# An antibody Fv against a CopG-family ribbon-helix-helix protein

The target was a ribbon-helix-helix protein of the CopG family from Stenotrophomonas, and the binder was an antibody Fv with a heavy and a light chain.

Target sequence: MTLTPKPPLTAVLPKVSLSSTLRQALAARARAAGVSESEAVRQWLTAYLARPQLLRSPVAGPRDDRLSPIQASRDLADRVRREAQRQHVSVAELIRRVVAFQVL

Starting binder: VH: QVQLVESGPALVKPTQTLTLTCSFSGFSLSTSGTQVSWIRQPPGKALEWLALIYSSDSKYYSSSLKTRLTISKDTSKSQVVLTMTNMDPVDTATYYCARENDLLSFGFGRQLLWGRGTLVTVSS VL: QPVLTQPPSASGTPGQRVTISCSGSSSNFDLYRISWYQQVPGTAPKLLIYGNSFRASGVPDRFSGSKSATSASLAISGLQSEDEADYYCAARNILDLGNWVFGGGTKLTVL

Here is the predicted structure of the unmutated complex.
């Protein structure tokens, strides 16, 4: 069934530094699911933002690696920014927490 | 609403090939990141993972048994099939198929939802 | 692949707290997420704990899980007679999504 078109991915989320272990775990999930890393992160963020829960602790570990750029719709980028502001964390930290929660 | 049912039970002679079909409902293997595994348990013994297949058709096998195992899927029939060659009496066990939550669903860990199991007996 | 070692048996009396350990043989045990399954004889395993410490839906609060660098534990508080079952830890490497590893199982007896 051909469905409604996806919104265009016209925004880019801020750069996210994280441990190489977390980046590799993300890469493993994306590869197993047959999607890009950016698509996996977009789907997790979209689902998380529908029912945000407090992901309490800052993500531990070195910041010696970086996610590939995450392209997003304007709507998703705005929602991510607003939620990070509401939780008093950076957008990068919110994304790190969502990724860590899912892969660890 | 998610259900998995293994074919069988089966009685197999040594050296024969076992074919098990997992028929399932309540989910689809067309959904990215969805997977089905096969696990067995000899009577009174521990669980042993055998194989899994992802919706992407990526396949993984137990290292000790991989030369004897083949896993495949038919998405349109909602079925996953395991074939195990050269059966031996030590392979007598209850065989389970299990579905894991898809990798892209947020908030769910890697959880196996198990079928009821099917007894496979290998005897001369 | 790590070998997951569990004691073959454990016991307790009703109301007590019992812990079941799951030790990993691999130096990279930190890379593994641990799940716990309960199996009443004659039935399929039932998920209790996933992701080291999260309870599955419908699992009472008296079941809890934890993990360190070298081991994981399942704790059952307020032990009840229906808790008599086999308990298995299971693991998968966060970097390698192709394999499950199961522990040898622990038979819990409620005295």
């Amino acid at each position: 069934m051909t469905l409604t078109p996806k919104p265009p991915l016209t925004a880019v989320l801020p750069k996210v530094s994280l441990s190489s272990t977390l980046r590799q775990a993300l890469a493993a999930r994306a590869r197993a699911a047959g999607v890009s890393e950016s698509e996996a992160v977009r789907q997790w963020l979209t689902a998380y933002l529908a029912r945000p829960q407090l992901l309490r602790s800052p993500v531990a570990g070195p910041r010696d690696d970086r996610l590939s750029p995450i392209q997003a719709s304007r709507d998703l980028a705005d929602r991510v920014r607003r939620e990070a502001q509401r939780q008093h964390v950076s957008v990068a930290e919110l994304i790190r927490r969502v990724v860590a929660f899912q892969v660890l | 609403q998610v259900q998995l049912v293994e074919s069988g039970p089966a009685l197999v002679k040594p050296t024969q090939t076992l074919t098990l079909t997992c028929s399932f409902s309540g989910f689809s293997l067309s959904t990215s990141g969805t997977q089905v595994s096969w696990i067995r348990q000899p009577p009174g013994k521990a669980l042993e993972w055998l194989a899994l297949i992802y919706s992407s058709d990526s396949k993984y096998y137990s290292s000790s048994l991989k030369t004897r195992l083949t896993i495949s899927k038919d998405t349109s029939k909602s079925q996953v099939v395991l074939t195990m060659t050269n059966m031996d009496p030590v392979d007598t066990a209850t065989y389970y198929c299990a579905r894991e939550n898809d990798l892209l669903s947020f908030g769910f860990g890697r959880q196996l939802l198990w079928g009821r199991g099917t007894l496979v007996t290998v005897s001369s | 692949q790590p070998v997951l070692t569990q004691p073959p048996s454990a016991s307790g009396t009703p109301g007590q707290r019992v812990t079941i350990s799951c030790s990993g043989s691999s130096s990279n045990f930190d890379l593994y997420r641990i799940s716990w399954y309960q199996q009443v004889p004659g039935t399929a395993p039932k998920l209790l704990i996933y992701g080291n410490s999260f309870r599955a839906s419908g699992v009472p609060d008296r079941f809890s899980g934890s993990k360190s660098a070298t081991s994981a534990s399942l704790a059952i508080s307020g032990l009840q007679s229906e808790d008599e079952a086999d308990y298995y830890c299971a693991a998968r490497n966060i970097l390698d999504l192709g394999n499950w590893v199961f522990g040898g199982g622990t038979k819990l007896t409620v005295l």

All structures and binding effects described here were computed, not measured, and could be wrong. Residues are numbered sequentially along each chain.

## The CDR-H3 loop, with CDR-L1 beside it

The first mutant combined two swaps, heavy-chain L104I and light-chain R33E. In the starting design, heavy-chain Leu104 in CDR-H3 lay against target Ala33, Val35, Ala40 and Gln43, while light-chain Arg33 in CDR-L1 rested on target Leu104. The affinity of this mutant, set against the starting design, was predicted to come out far behind, so the start remained the working design. Neither new side chain could be placed reliably. Glu33 probably suited the nonpolar Leu104 poorly, but the pair cannot be separated.

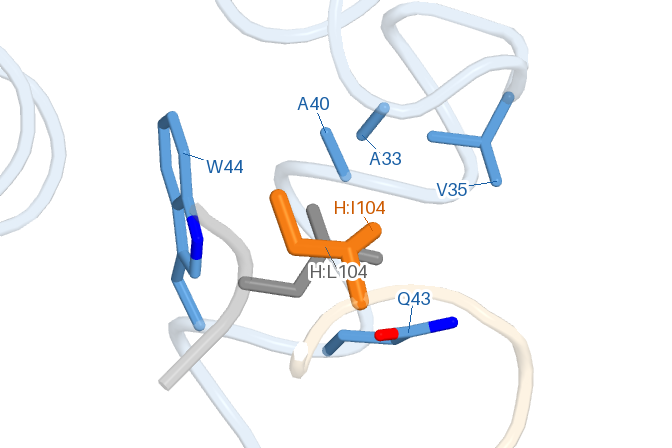
Heavy-chain L104I, with the old side chain in gray, the new one in orange and target residues Ala33, Val35, Ala40, Gln43 and Trp44 in blue. The close-ups each come from a single predicted structure, whose polar contacts are dashed; some don't hold up in repeat predictions, and the text doesn't count them.

The next mutant carried heavy-chain F106E alone. Phe106, also in CDR-H3, sat among target Trp44, Tyr48, Val98, Phe101 and Gln102. Introduced into this binder, F106E was predicted to be a large setback for binding, and it was dropped. The model gave no trustworthy position for Glu106. The likely reason is that a negative charge had replaced an aromatic ring in a largely nonpolar, aromatic setting.

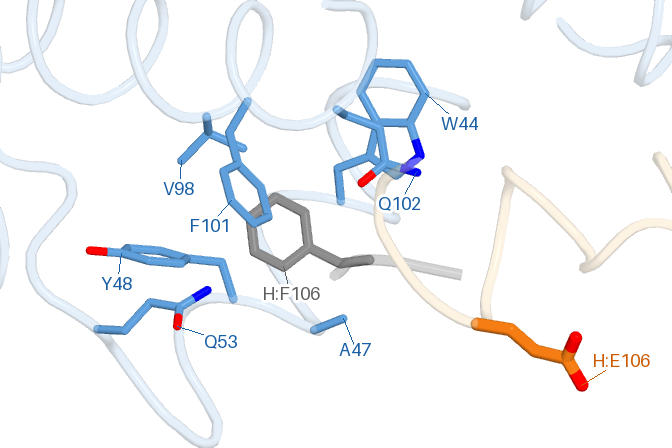
Heavy-chain F106E, laid onto the earlier design's pose, near target Trp44, Ala47, Tyr48, Gln53, Val98, Phe101 and Gln102.

## CDR-L3 and the heavy-chain loops around it

Light-chain L95A trimmed a CDR-L3 side chain that had covered target Gln24 and Ala25. The swap was predicted to make binding weaker, and the working design stood. Ala95 held no lasting contact with the target. Elsewhere, heavy-chain Phe106 moved off Trp44 and onto Ala47, and the hydrogen bond from the backbone of light-chain Ile94 to target Arg29 disappeared. The small methyl group probably left too little nonpolar surface to replace leucine.

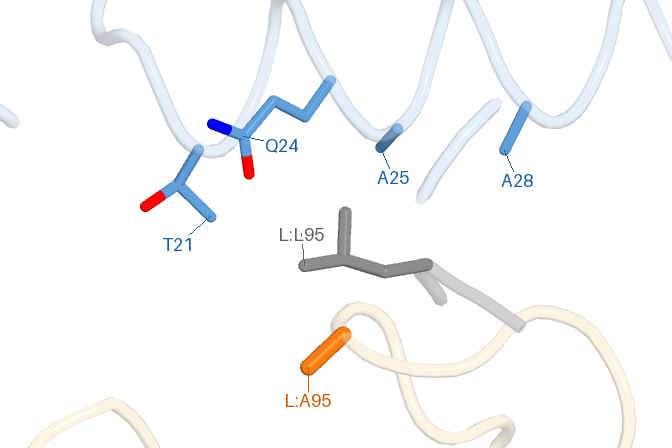
Light-chain L95A near target Thr21, Gln24, Ala25 and Ala28.

Heavy-chain L103Y and light-chain I94L were then made together. Leu103 in CDR-H3 had touched target Ala32 and Ala33, with its backbone hydrogen-bonded to Trp44. Ile94 in CDR-L3 had touched Ala25 and Leu104, with its backbone hydrogen-bonded to Arg29. It seems that the pair, when placed in the working design, was unfavorable to binding, at least by prediction, and neither swap was kept. Both new residues were modelled too uncertainly to read contacts from. The larger, more polar tyrosine may have fitted badly beside the small alanines, but the blame could not be divided.

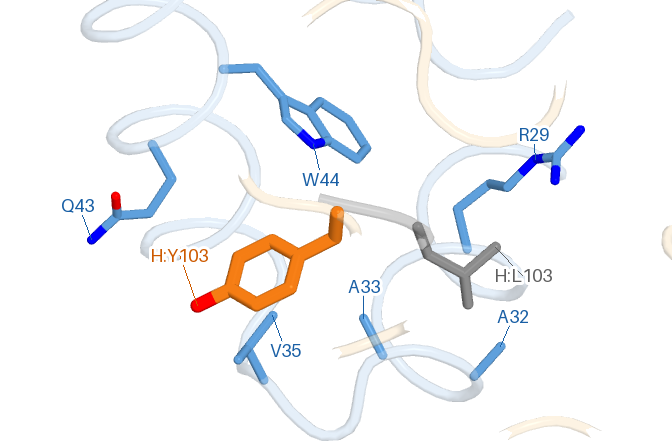
Heavy-chain L103Y near target Arg29, Ala32, Ala33, Val35, Gln43 and Trp44.

The following mutant joined heavy-chain G33D to heavy-chain F106L. Gly33 in CDR-H1 had only grazed target Ala33; Phe106 still held its place among Trp44, Tyr48, Val98, Phe101 and Gln102. The affinity of this mutant was predicted to come out far behind that of the working design, which was left unchanged. Again, neither replacement had a dependable position. Leu106 stayed nonpolar but lost the aromatic ring, and Asp33 added a charge beside an alanine; either could have contributed.

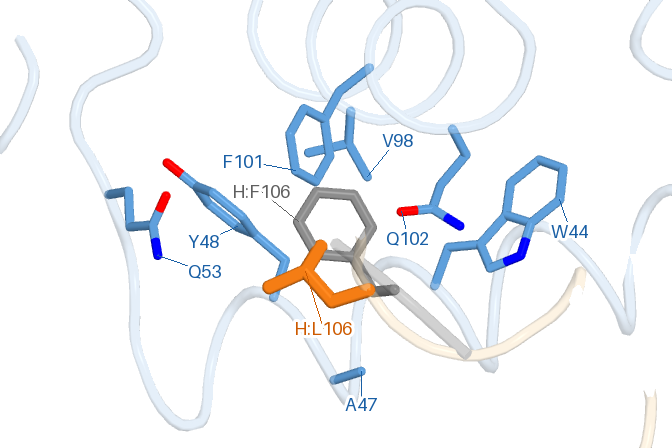
Heavy-chain F106L near target Trp44, Ala47, Tyr48, Gln53, Val98, Phe101 and Gln102.

Heavy-chain G107K came with light-chain I94R. Gly107 in CDR-H3 had offered target Gln102 a backbone hydrogen bond, and Ile94 had its contacts with Ala25 and Leu104 and its backbone bond to Arg29. Introduced into this binder, the pair was predicted to be a setback for binding, and it was not carried forward. Lys107 kept the backbone bond to Gln102. Arg94 kept Leu104 but lost Ala25 and the bond to Arg29. A likely factor is the exchange of a nonpolar side chain for a positive one close to the target's own arginine.

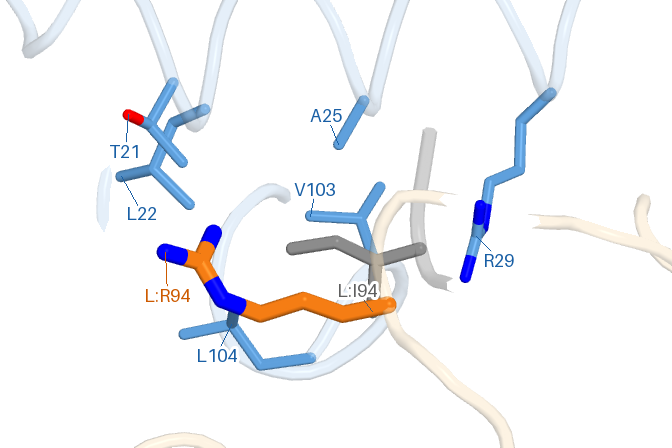
Light-chain I94R near target Thr21, Leu22, Ala25, Arg29, Val103 and Leu104.

## CDR-H2, then CDR-H3 with CDR-L3

Heavy-chain Y54H altered a CDR-H2 tyrosine that lay on target Ala32. The swap was predicted to make binding much weaker, so Tyr54 stayed. His54 had no reliable modelled position. Histidine is smaller and more polar than tyrosine, which probably cost nonpolar contact with the alanine.

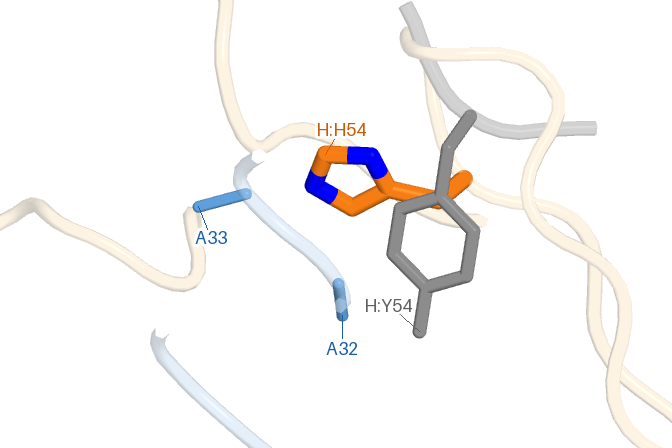
Heavy-chain Y54H near target Ala32 and Ala33.

Heavy-chain L104I returned, this time with light-chain L95T. Leu104 still covered Ala33, Val35, Ala40 and Gln43, and Leu95 still covered Gln24 and Ala25. It seems, from the prediction, that this pair was unfavorable to binding in the working design, and both leucines were retained. No firm contacts could be assigned to either new residue. Thr95 is smaller and more polar than leucine, in keeping with the weaker result predicted for Ala95, but the share owed to Ile104 remained unknown.

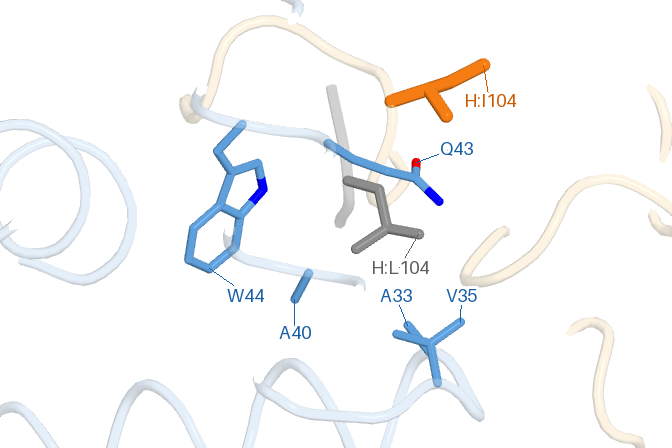
Heavy-chain L104I, laid onto the earlier design's pose, near target Ala33, Val35, Ala40, Gln43 and Trp44.

## The aromatic edge near Phe101, and CDR-H1

Two aromatic swaps came next, heavy-chain F108W and light-chain F54Y. Phe108 in CDR-H3 had no lasting contact with the target, whereas Phe54 in CDR-L2 lay against target Phe101. The affinity of this mutant was predicted to come out about even with that of the working design, and the swaps were not adopted. Trp108 now reached Phe101, while Tyr54 only brushed it. One aromatic contact may simply have stood in for the other.

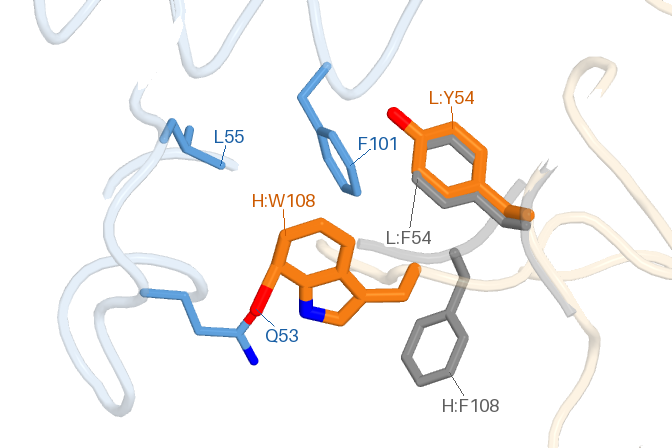
Heavy-chain F108W and light-chain F54Y, with the old binder laid onto the new pose, near target Gln53, Leu55 and Phe101.

Heavy-chain S32T changed a CDR-H1 residue that had skimmed target Ala33 and Val35. Introduced into this binder, it was predicted to be roughly neutral for binding, and Ser32 was kept. Thr32 made a fuller contact with Ala33. The gain was one small methyl group, perhaps too little to matter.

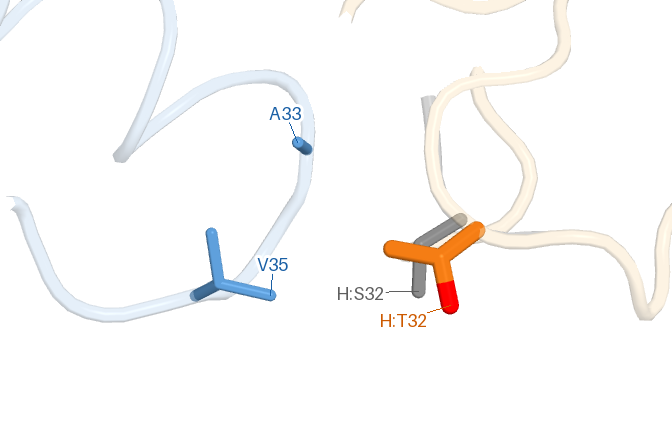
Heavy-chain S32T near target Ala33 and Val35.

Heavy-chain G107A tested the glycine whose backbone was bonded to Gln102. The swap was predicted to make binding no different, or nearly so, and Gly107 remained. Ala107 preserved the backbone bond, and Phe108 gained contacts with Gln53 and Phe101. The unchanged bond probably explains why so little moved, though the extra contacts brought no visible benefit.

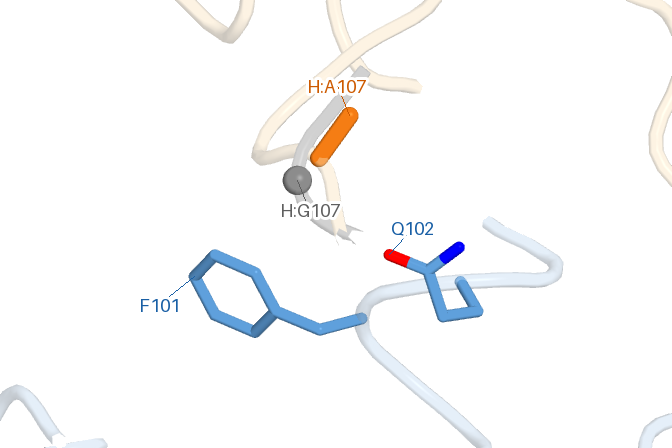
Heavy-chain G107A near target Phe101 and Gln102.

## The light chain near Arg29 and Leu104

Light-chain R33K and L97H were tried together. Arg33 rested on target Leu104, and Leu97 in CDR-L3 lay on Ala28 and Arg29. It seems, as far as the prediction goes, that the pair was unfavorable to binding, and the working design was unchanged. Neither side chain was placed with confidence. Lys33 preserved the positive charge, so the more polar His97 may have been the costlier change, though this mutant could not show it.

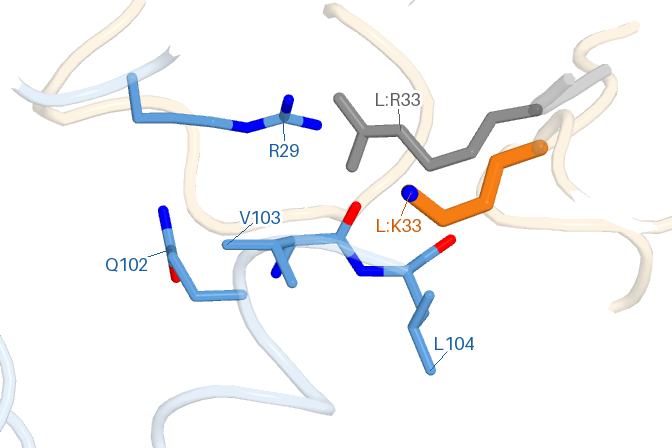
Light-chain R33K, laid onto the earlier design's pose, near target Arg29, Gln102, Val103 and Leu104.

Light-chain L97Q then changed position 97 alone, where leucine touched Ala28 and Arg29. The affinity of this mutant was predicted to come out behind that of the working design, and Leu97 stayed. Gln97 had no dependable position. A polar side chain probably gave up nonpolar contact that leucine had supplied.

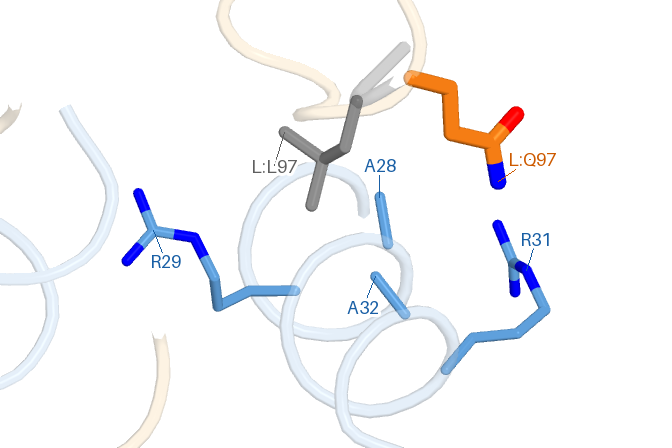
Light-chain L97Q near target Ala28, Arg29, Arg31 and Ala32.

## CDR-H2 and the length of CDR-H3

Heavy-chain S56N was paired with heavy-chain G109R. Ser56 in CDR-H2 had barely met target Ala32, and Gly109 in CDR-H3 had no lasting contact. Introduced into this binder, the pair was predicted to be an improvement for binding, and both swaps entered the working design. The Asn56 side chain hydrogen-bonded to the backbone of Arg31 and Ala32 and also touched Ala32. Arg109 made no steady contact. Asparagine's larger polar group is a plausible source of the gain, but Arg109 was never tested apart from it.

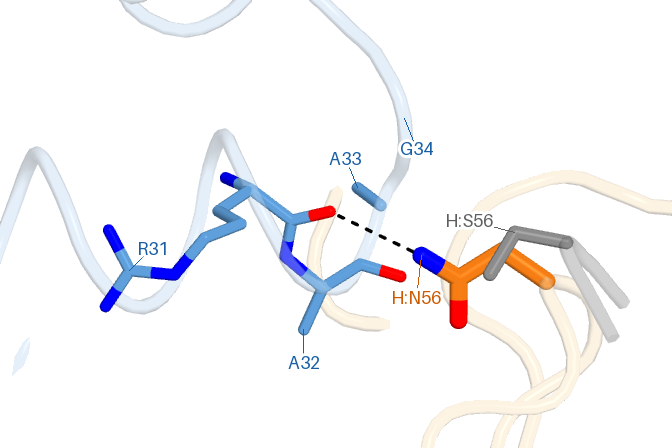
Heavy-chain S56N near target Arg31, Ala32, Ala33 and Gly34.

Heavy-chain F108L joined light-chain L95A. In the updated working design, Phe108 touched Gln53 and Phe101, and Leu95 covered Gln24 and Ala25. The pair was predicted to make binding weaker, and it was set aside. The binder shifted on the target: Leu108 kept only Phe101, Ala95 again had no steady contact, and Ile94 lost its backbone bond to Arg29. Since L95A alone had already been predicted to weaken binding, its lost nonpolar surface may account for the result, leaving the effect of Leu108 open.

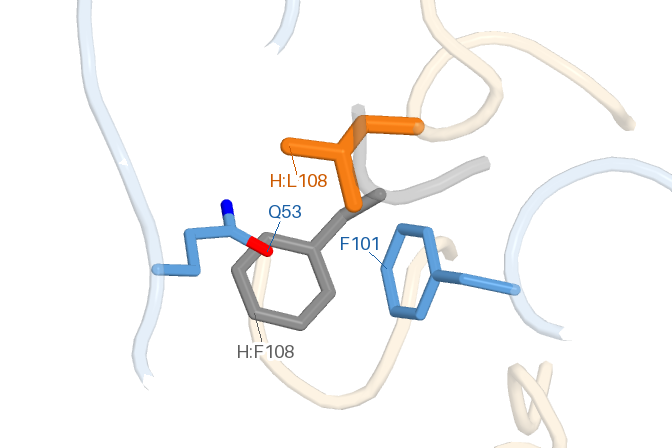
Heavy-chain F108L near target Gln53 and Phe101.

Heavy-chain L104P was combined with heavy-chain L112I, farther along CDR-H3. Leu104 touched Ala33, Val35, Ala40 and Gln43; Leu112 touched nothing steadily. It seems, by prediction, that this pair was favorable to binding, and both swaps were carried forward. The binder shifted again. Pro104 met Gln43, Trp44 and Ala47, and heavy-chain Asp102 formed a salt bridge with target Arg29, while the backbone bond from Ser105 to Gln102 was lost. The new pairing of opposite charges probably helped, but the two swaps were not separated.

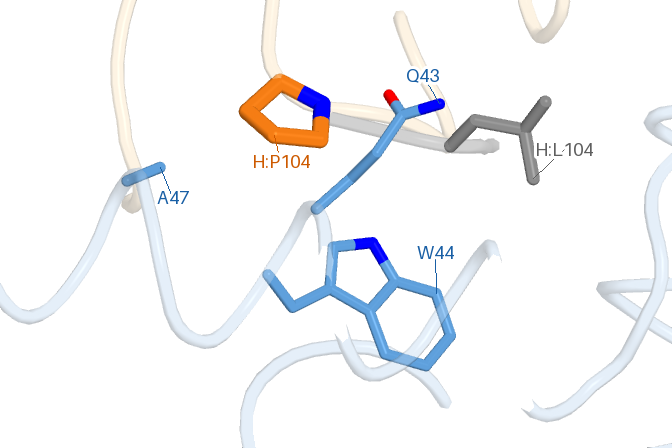
Heavy-chain L104P, with the old binder laid onto the new pose, near target Gln43, Trp44 and Ala47.

## CDR-L1 over Leu104, then CDR-H2 with CDR-H3

Light-chain R33A shortened the CDR-L1 side chain resting on target Leu104. The affinity of this mutant was predicted to come out ahead of the working design, and Ala33 was adopted. It still touched Leu104. A small nonpolar residue probably suited this nonpolar neighbor better than a charged one.

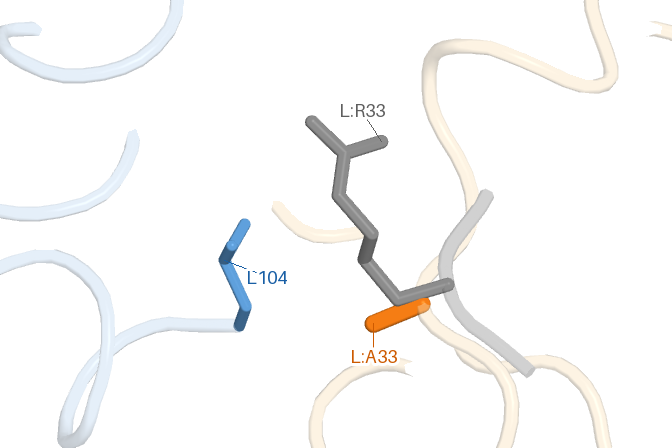
Light-chain R33A near target Leu104.

Heavy-chain S58M and P104K were introduced together. Ser58 in CDR-H2 had scarcely touched Ala32, and Pro104 lay on Gln43, Trp44 and Ala47. Introduced into this binder, the pair was predicted to be a setback for binding, and neither was kept. Met58 gained contact with Arg31 and Ala32, but Lys104 kept only Gln43, and the salt bridge between Asp102 and Arg29 vanished. Losing that bridge and some nonpolar contact probably outweighed what methionine added.

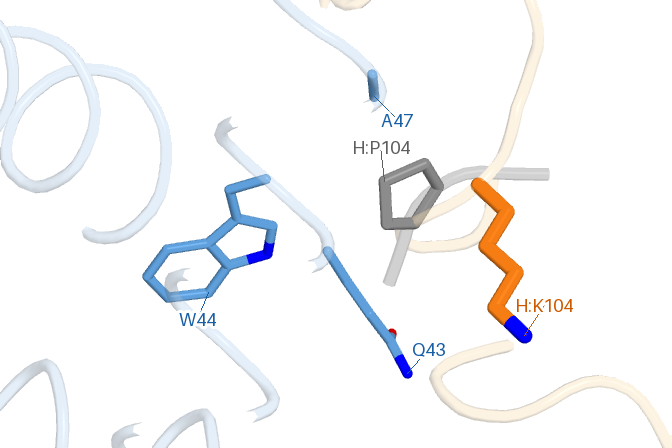
Heavy-chain P104K near target Gln43, Trp44 and Ala47.

## The resulting design

The best design was therefore the one carrying heavy-chain S56N, L104P, G109R and L112I with light-chain R33A. It was predicted to bind far better than the start.

Final binder: VH: QVQLVESGPALVKPTQTLTLTCSFSGFSLSTSGTQVSWIRQPPGKALEWLALIYSNDSKYYSSSLKTRLTISKDTSKSQVVLTMTNMDPVDTATYYCARENDLPSFGFRRQILWGRGTLVTVSS VL: QPVLTQPPSASGTPGQRVTISCSGSSSNFDLYAISWYQQVPGTAPKLLIYGNSFRASGVPDRFSGSKSATSASLAISGLQSEDEADYYCAARNILDLGNWVFGGGTKLTVL

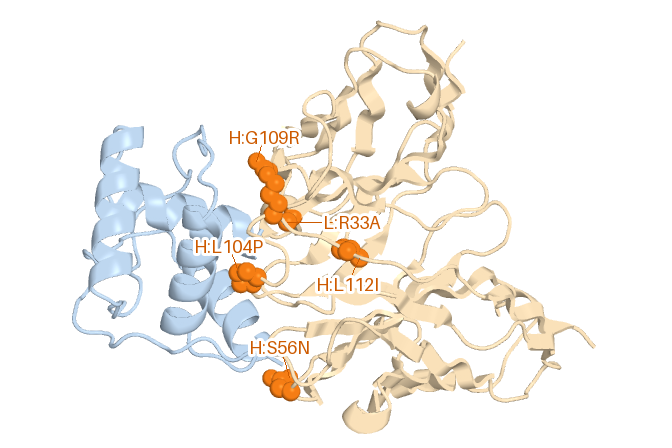
The whole final complex, with the target in pale blue, the binder in pale orange and the side chains that differ from the start shown as orange spheres.

## What this target wants from a binder

The predictions favor a mostly nonpolar binder surface with a few well-placed polar groups. On the light chain, Leu95 and Leu97 should stay leucine: alanine at 95 and glutamine at 97 were each predicted to weaken binding alone. Ile94 is best left in place, although its replacements were tested only in pairs. At light-chain 33, small and nonpolar is favored over charged, with the clearest support from R33A.

On the heavy chain, Tyr54 should remain against Ala32, and Asn56 is worth keeping for its modelled bonds to the target's backbone, though its benefit was never separated from that of Arg109. An acid at 106 should be avoided. In the final model, it is Phe108 that covers Tyr48, Leu55, Val98 and Phe101, so an aromatic residue there is sensible, if not proven necessary. Position 107 tolerates alanine, and position 32 tolerates threonine.

Proline at 104 fits the final pose, while isoleucine and lysine appeared only in mutants predicted to be weaker, always with a partner swap. Asp102 deserves protection because it pairs with Arg29. Added positive charge near that arginine is a risk, since heavy-chain Arg110 and light-chain Arg92 already sit close to it.